Editing an antibody Fv against an alpha fucosidase A-like domain

The target is the alpha fucosidase A-like C-terminal domain-containing protein from rosids, possibly just one domain of it.

Target sequence: MQLYTSFSAAVAEMLVQSTTKDLYLLPALPRDKWANGCVKGLKARGGVTVNICWQEGDLEEFGLWSMEENSVKRLHYRGTTITAKISTGKVYTFNRRLKCVKTYSL

Starting Fv, numbered sequentially along each chain: VH: EVQLVESGGGLVKPGGSLKLSCAASGFTSSKPQSSWVRQSPEKRLEWVAEVDEDEDHTYYPDTLTGRFTISRDNAKNTLYLEMTSLRSEDTAMYYCASLVGLKYYWGQGTLVTVSA VL: DIVMTQSPSSLAVSVGEKVTMSCRSSQSKSNRMFPPPFQAWFQQKPGQSPKMLIYWASKRASGVPDRFTGSGSGTDFTLTISSVQAEDLAVYYCKQVNVLPTFGGGTKLEIK

The structures and binding effects described here may be plausible, but all are computed, not measured.

The first variant, heavy D52S/D54S with light P35Q, scores below the starting design, which remains the parent. Light Pro35, in CDR-L1, lies against target Trp65 and Val91, while the two CDR-H2 aspartates only graze target Thr103 and Lys85. Polar glutamine may suit that hydrophobic patch poorly, but the variant has no reliable pose against which to check this.

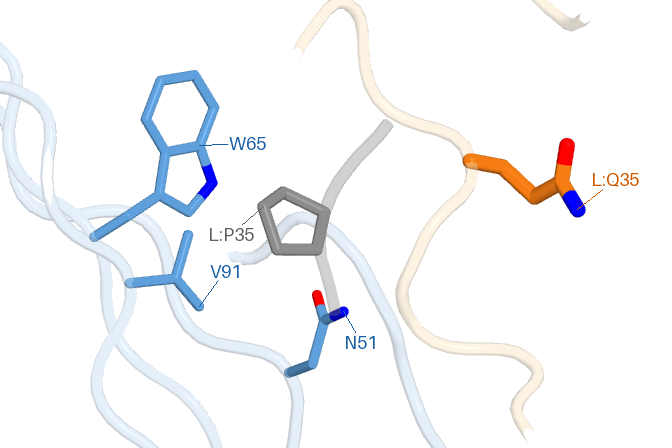
Light P35Q near target Asn51, Trp65 and Val91, with the old side chain gray, the new one orange and target residues blue. Dashes in these pictures mark polar contacts in a single prediction; the description keeps to bonds found in a majority of the models.

Heavy L102Y with light K95S/V97I is predicted to impair binding. In the parent, heavy Leu102 of CDR-H3 rests on target Thr88. In CDR-L3, light Lys95 hydrogen-bonds to the backbone of the target's terminal Leu106, and light Val97 meets target Tyr104. Serine is probably too short to make the lysine's bond, though the new pose is too uncertain to assign blame.

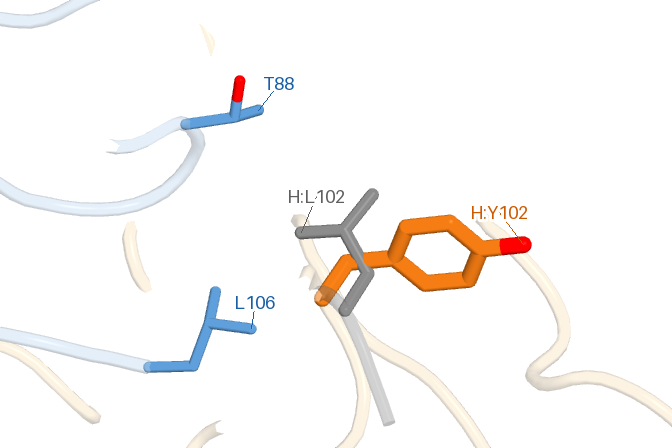
Heavy L102Y beside target Thr88 and Leu106.

Light F38Y/V99G is predicted to be tolerated, with no gain over the parent. The ring at light 38 stays engaged, exchanging target Val91 for Tyr104. Light Val99 only brushes target Lys102 and Tyr104, so glycine has little to lose. Elsewhere, heavy Leu102 reaches target Met67.

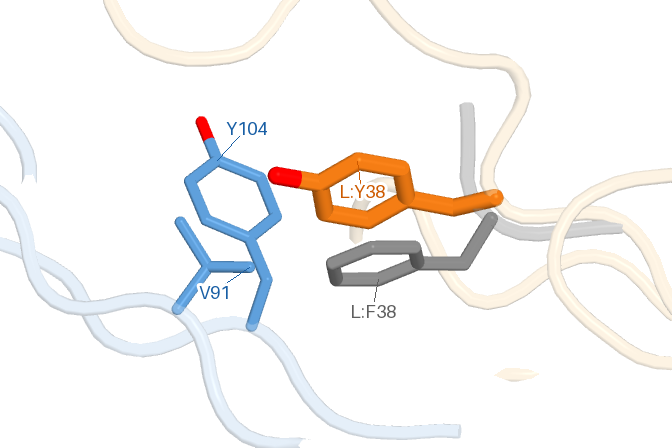
Light F38Y with target Val91 and Tyr104.

Heavy Y104V with light P35V is predicted to bind more weakly. Heavy Tyr104 covers target Leu106 in the parent, and a short valine may fall short of it. The light edit keeps a nonpolar group facing target Trp65 and Val91 but gives up proline's backbone constraint. Either could matter, and no dependable pose emerges.

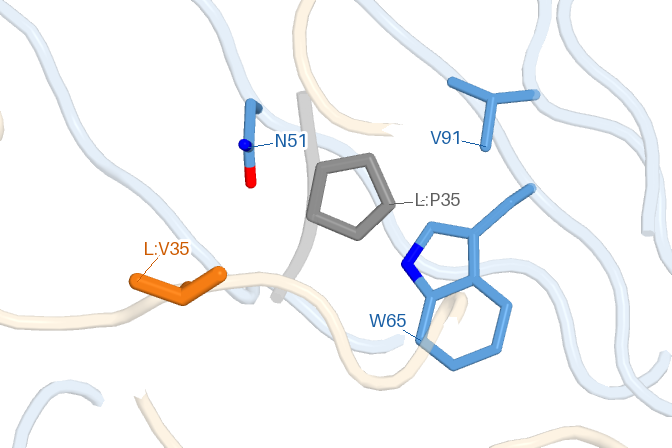
Light P35V near target Asn51, Trp65 and Val91.

Light F38Y/L100V scores level with the parent. This time light Tyr38 keeps target Val91, adds Tyr104 and Ser105, and hydrogen-bonds to the backbone of Gly89. Light 100 loses a marginal touch on target Lys102, while heavy Glu53 gains a salt bridge to target Lys85. The added contacts bring no net benefit, so a busier interface need not be a better one.

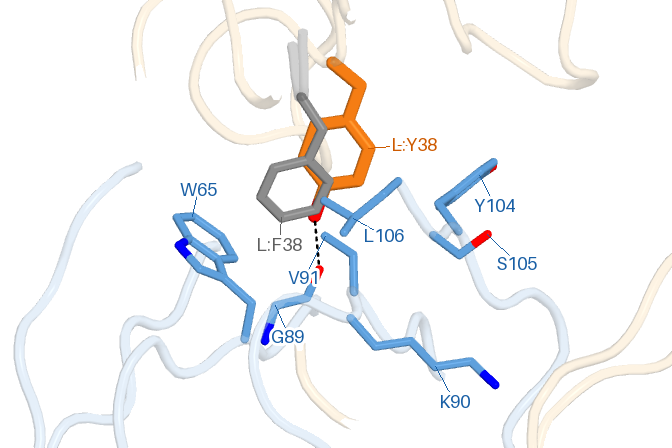
Light F38Y among target Gly89, Val91, Tyr104 and Ser105.

Heavy Y104G with light N98F is predicted to be damaging. Glycine removes the side chain that covers target Leu106 and makes the backbone more flexible. Light Asn98, only loosely near target Tyr104, becomes a bulky ring. Lost cover on the leucine would fit the earlier valine result, but this complex cannot be placed with confidence.

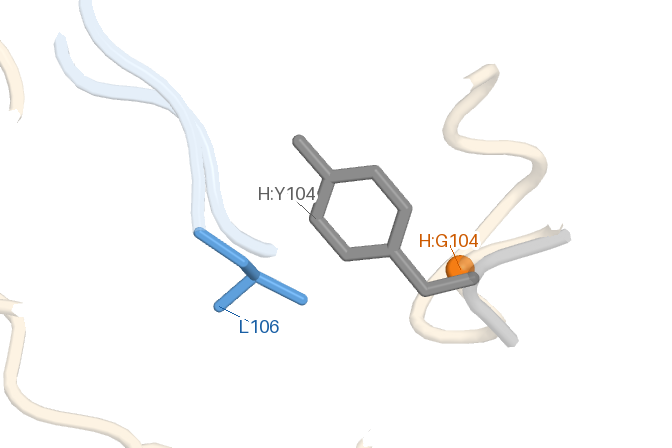
Heavy Y104G next to target Leu106.

Heavy Y104K with light R32K/M33F leaves predicted binding about unchanged. Heavy Lys104 still lies along target Leu106 and hydrogen-bonds to its backbone, suggesting that a long side chain with a polar tip can stand in for tyrosine. Light Lys32 loses the arginine's salt bridges to target Glu60 and Glu61 and its backbone bond to Asn51. Light Phe33 keeps the methionine's contacts with target Glu61, Phe62 and Thr93, trading Asn51 and Gly63 for Cys53. Gains and losses may cancel.

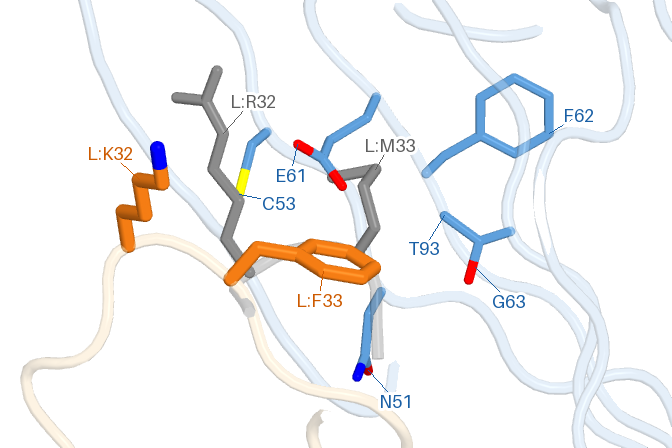
Light R32K/M33F facing target Asn51, Cys53, Glu61, Phe62 and Thr93.

Heavy H57E with light M33L/F34Y scores about the same as the parent. Light Leu33 occupies much of the methionine's site and makes a backbone hydrogen bond to target Asn51. Light Tyr34 leaves target Tyr104 and merely skims Asn51, while light Trp56 picks up target Val91. Heavy 57 hardly engages the target with either side chain. None of these edits is kept.

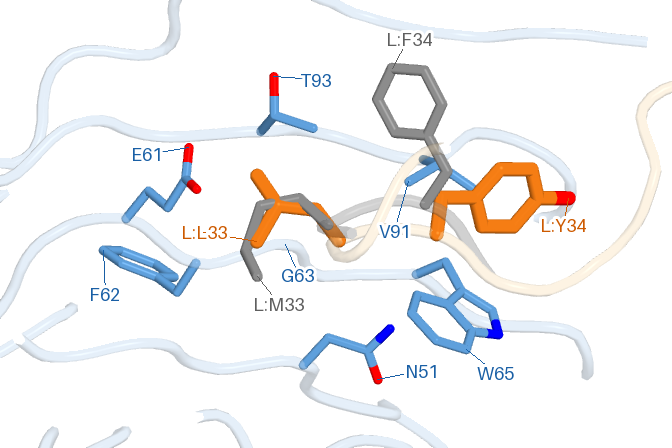
Light M33L/F34Y near target Asn51, Glu61, Phe62, Trp65 and Thr93.

Binding is predicted to be impaired by heavy L102F with light K95I. Isoleucine cannot donate the lysine's hydrogen bond to the backbone of target Leu106, and phenylalanine may crowd target Thr88, where leucine fits. The pose is unreliable, and since both setbacks at these positions change them together, their effects cannot be separated.

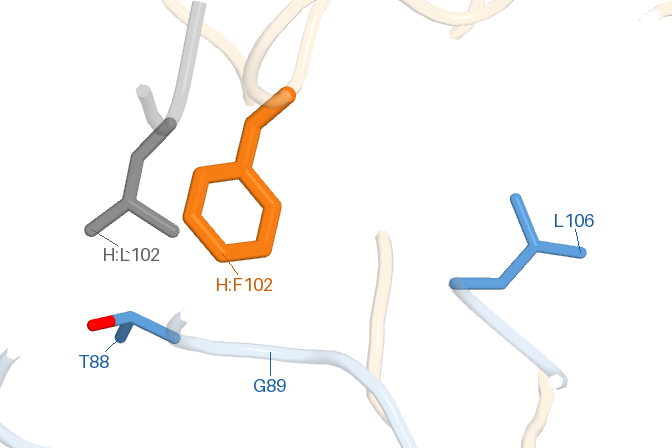
Heavy L102F near target Thr88, Gly89 and Leu106.

Heavy P32N with light P36F scores far above the parent and takes its place. Neither proline has a steady hold on the target. Light Phe36 now lies on target Trp65 and Val91, while heavy Asn32, in CDR-H1, just grazes target Asn70. Burying an aromatic ring on that hydrophobic patch is the likeliest explanation, though removing two prolines may also let the loops resettle. Light Arg32 switches its backbone bond from target Asn51 to Lys40, and heavy Gln33 gains a hydrogen bond to target Lys90.

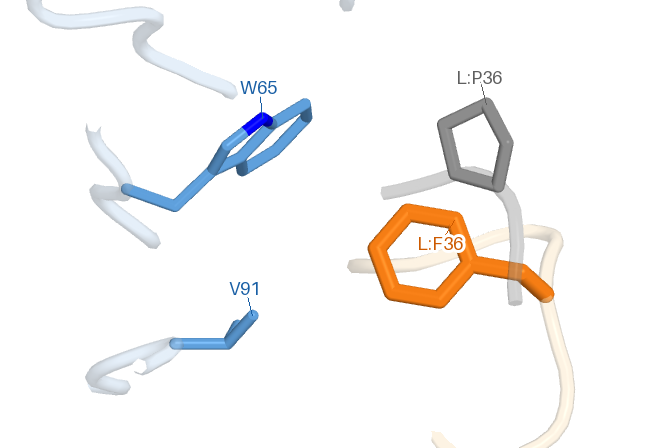
Light P36F with target Trp65 and Val91.

Heavy Y104M with light F38W is predicted to bind much more weakly than this new parent, where heavy Tyr104 both covers target Leu106 and hydrogen-bonds to its backbone. Methionine has length but no donor. Tryptophan may also be too large for light Phe38's place against target Val91 and Tyr104. Without a trustworthy pose, both ideas remain inferences.

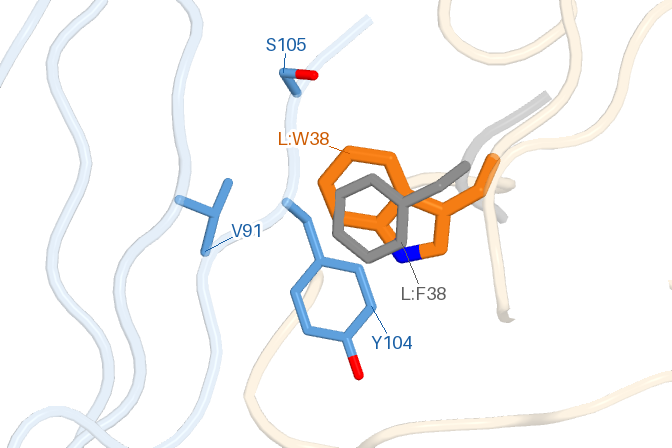
Light F38W near target Val91, Tyr104 and Ser105.

Heavy Y104F with light F38V scores far below the parent. Heavy Phe104 still covers target Leu106 but, lacking a hydroxyl, loses the hydrogen bond. Light Val38 keeps target Tyr104 and no longer reaches Val91. Other CDR-L1 contacts slip, and heavy Lys31 comes close to the like charge of target Lys85. Both edits remove an interaction, so they may share the cost.

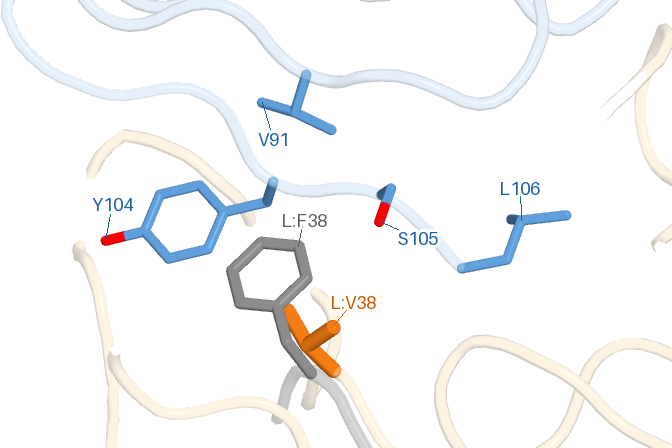
Light F38V with target Val91, Tyr104, Ser105 and Leu106.

Light F34Y/P35D is predicted to improve binding and becomes the parent. Light Tyr34 keeps the phenylalanine's contacts with target Gly63, Trp65 and Val91, lets go of Tyr104, and hydrogen-bonds to Thr93. Light Pro35 has had no steady contact since light Phe36 arrived, and aspartate there forms a salt bridge with target Lys40. Heavy Asp52 also pairs with target Lys90, although light Arg32 loses its salt bridges. F34Y brought no gain in its earlier combination, so its value may depend on the surrounding loop, or the aspartate may do most of the work.

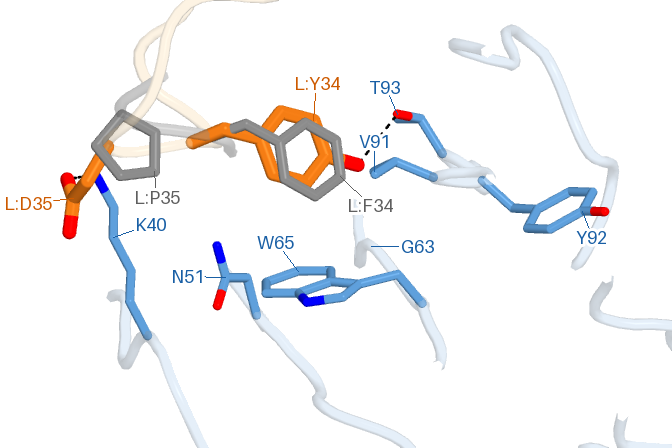
Light F34Y/P35D among target Lys40, Gly63, Trp65, Val91 and Thr93.

Heavy Q33W/L102F is predicted to be very damaging. In the parent, heavy Gln33 touches target Lys90 and hydrogen-bonds to Ser105, and heavy Leu102 sits against target Met67 and Thr88. Both edits add rigid bulk where smaller side chains already fit. Crowding is a reasonable guess, though the modelled pose is too doubtful to confirm it.

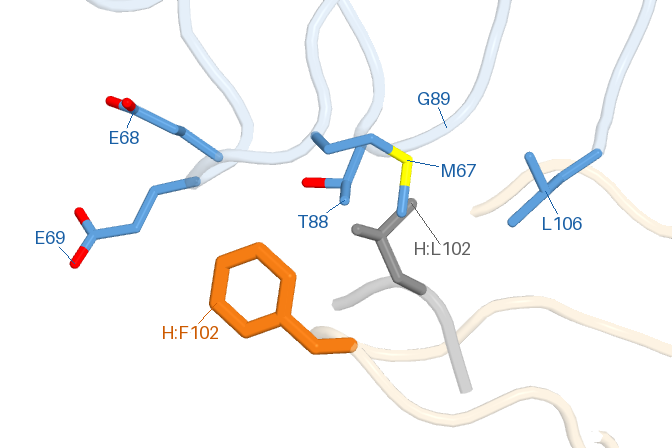
Heavy L102F near target Met67, Thr88, Gly89 and Leu106.

Heavy L99F with light F38Y is predicted to impair binding severely. Heavy Leu99, in CDR-H3, nestles against target Gly89 and Leu106, and light Phe38 against target Val91 and Tyr104. Because F38Y was tolerated twice, suspicion falls on the larger ring at heavy 99. The parent has changed since then, however, and no convincing pose is found.

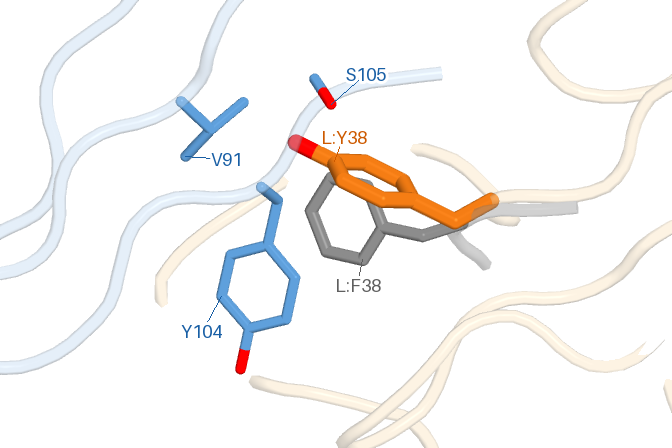
Light F38Y beside target Val91, Tyr104 and Ser105.

Heavy K31D/E53Q with light M33L scores above the parent, and all three edits are carried forward. Heavy Asp31 keeps the backbone hydrogen bond to target Asn70 while reversing a positive charge, which may suit a surface bearing target Lys85 and Lys90. Heavy Gln53 gives up the glutamate's hydrogen bonds to target Ser87 and Tyr92 and its salt bridge to Lys90; it instead rests on Ser87 and bonds to the Lys85 backbone. Heavy Glu50 now pairs with that Lys90. Light Leu33 keeps target Asn51, Glu61 and Phe62 but leaves Cys53 to light Arg32, which regains its bridge to target Glu60. No single edit can be credited.

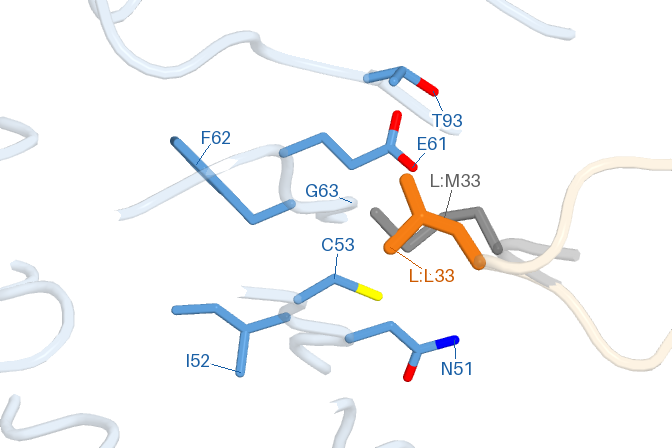
Light M33L among target Asn51, Cys53, Glu61 and Phe62.

Heavy L102F with light N31Y/R32Y is predicted to bind far more weakly. Light Asn31 hydrogen-bonds to target Tyr104 in the parent, and light Arg32 lies on target Cys38 and Cys53 while pairing with Glu60 and Glu61. Tyrosine cannot replace that charge, and heavy 102 again carries a ring by target Met67 and Thr88. The variant has no credible pose to tell these causes apart.

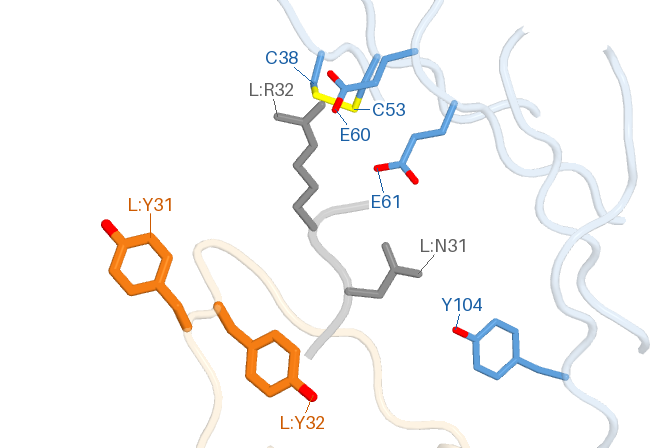
Light N31Y/R32Y near target Cys38, Cys53, Glu60, Glu61 and Tyr104.

The best design carries heavy K31D/P32N/E53Q and light M33L/F34Y/P35D/P36F. It scores far above the start, with a confidently predicted interface.

Final sequences: VH: EVQLVESGGGLVKPGGSLKLSCAASGFTSSDNQSSWVRQSPEKRLEWVAEVDQDEDHTYYPDTLTGRFTISRDNAKNTLYLEMTSLRSEDTAMYYCASLVGLKYYWGQGTLVTVSA VL: DIVMTQSPSSLAVSVGEKVTMSCRSSQSKSNRLYDFPFQAWFQQKPGQSPKMLIYWASKRASGVPDRFTGSGSGTDFTLTISSVQAEDLAVYYCKQVNVLPTFGGGTKLEIK

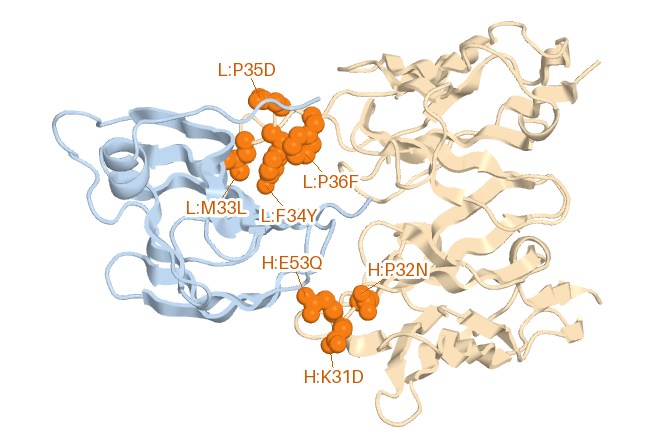
The whole final complex, with the target pale blue, the binder pale orange and side chains that differ from the start as orange spheres.

The predictions favor a binder that covers target Trp65, Val91 and Tyr104 with aromatic side chains: tyrosine at light 34 and phenylalanine at light 36 and 38, supported by light Trp56. Leucine at light 33 suits the neighboring strand at target Glu61 and Phe62. Around these contacts they favor matched charges, with light Asp35 facing target Lys40, light Arg32 facing target Glu60 and Glu61, and heavy Glu50 and Asp52 facing target Lys90.

The target's terminal Leu106 appears to want both nonpolar cover, from heavy Leu99 and light Met52, Tyr55 and Trp56, and hydrogen-bond donors for its backbone, from light Lys95 and a long, polar-tipped residue at heavy 104. Leucine at heavy 102 suits target Met67 and Thr88.

Though each was tried only alongside other edits, the predictions argue against aromatic rings at heavy 33, 99 and 102 or light 31 and 32, a much larger or smaller residue at light 38, and side chains at heavy 104 or light 95 that cannot reach and bond to the backbone of target Leu106.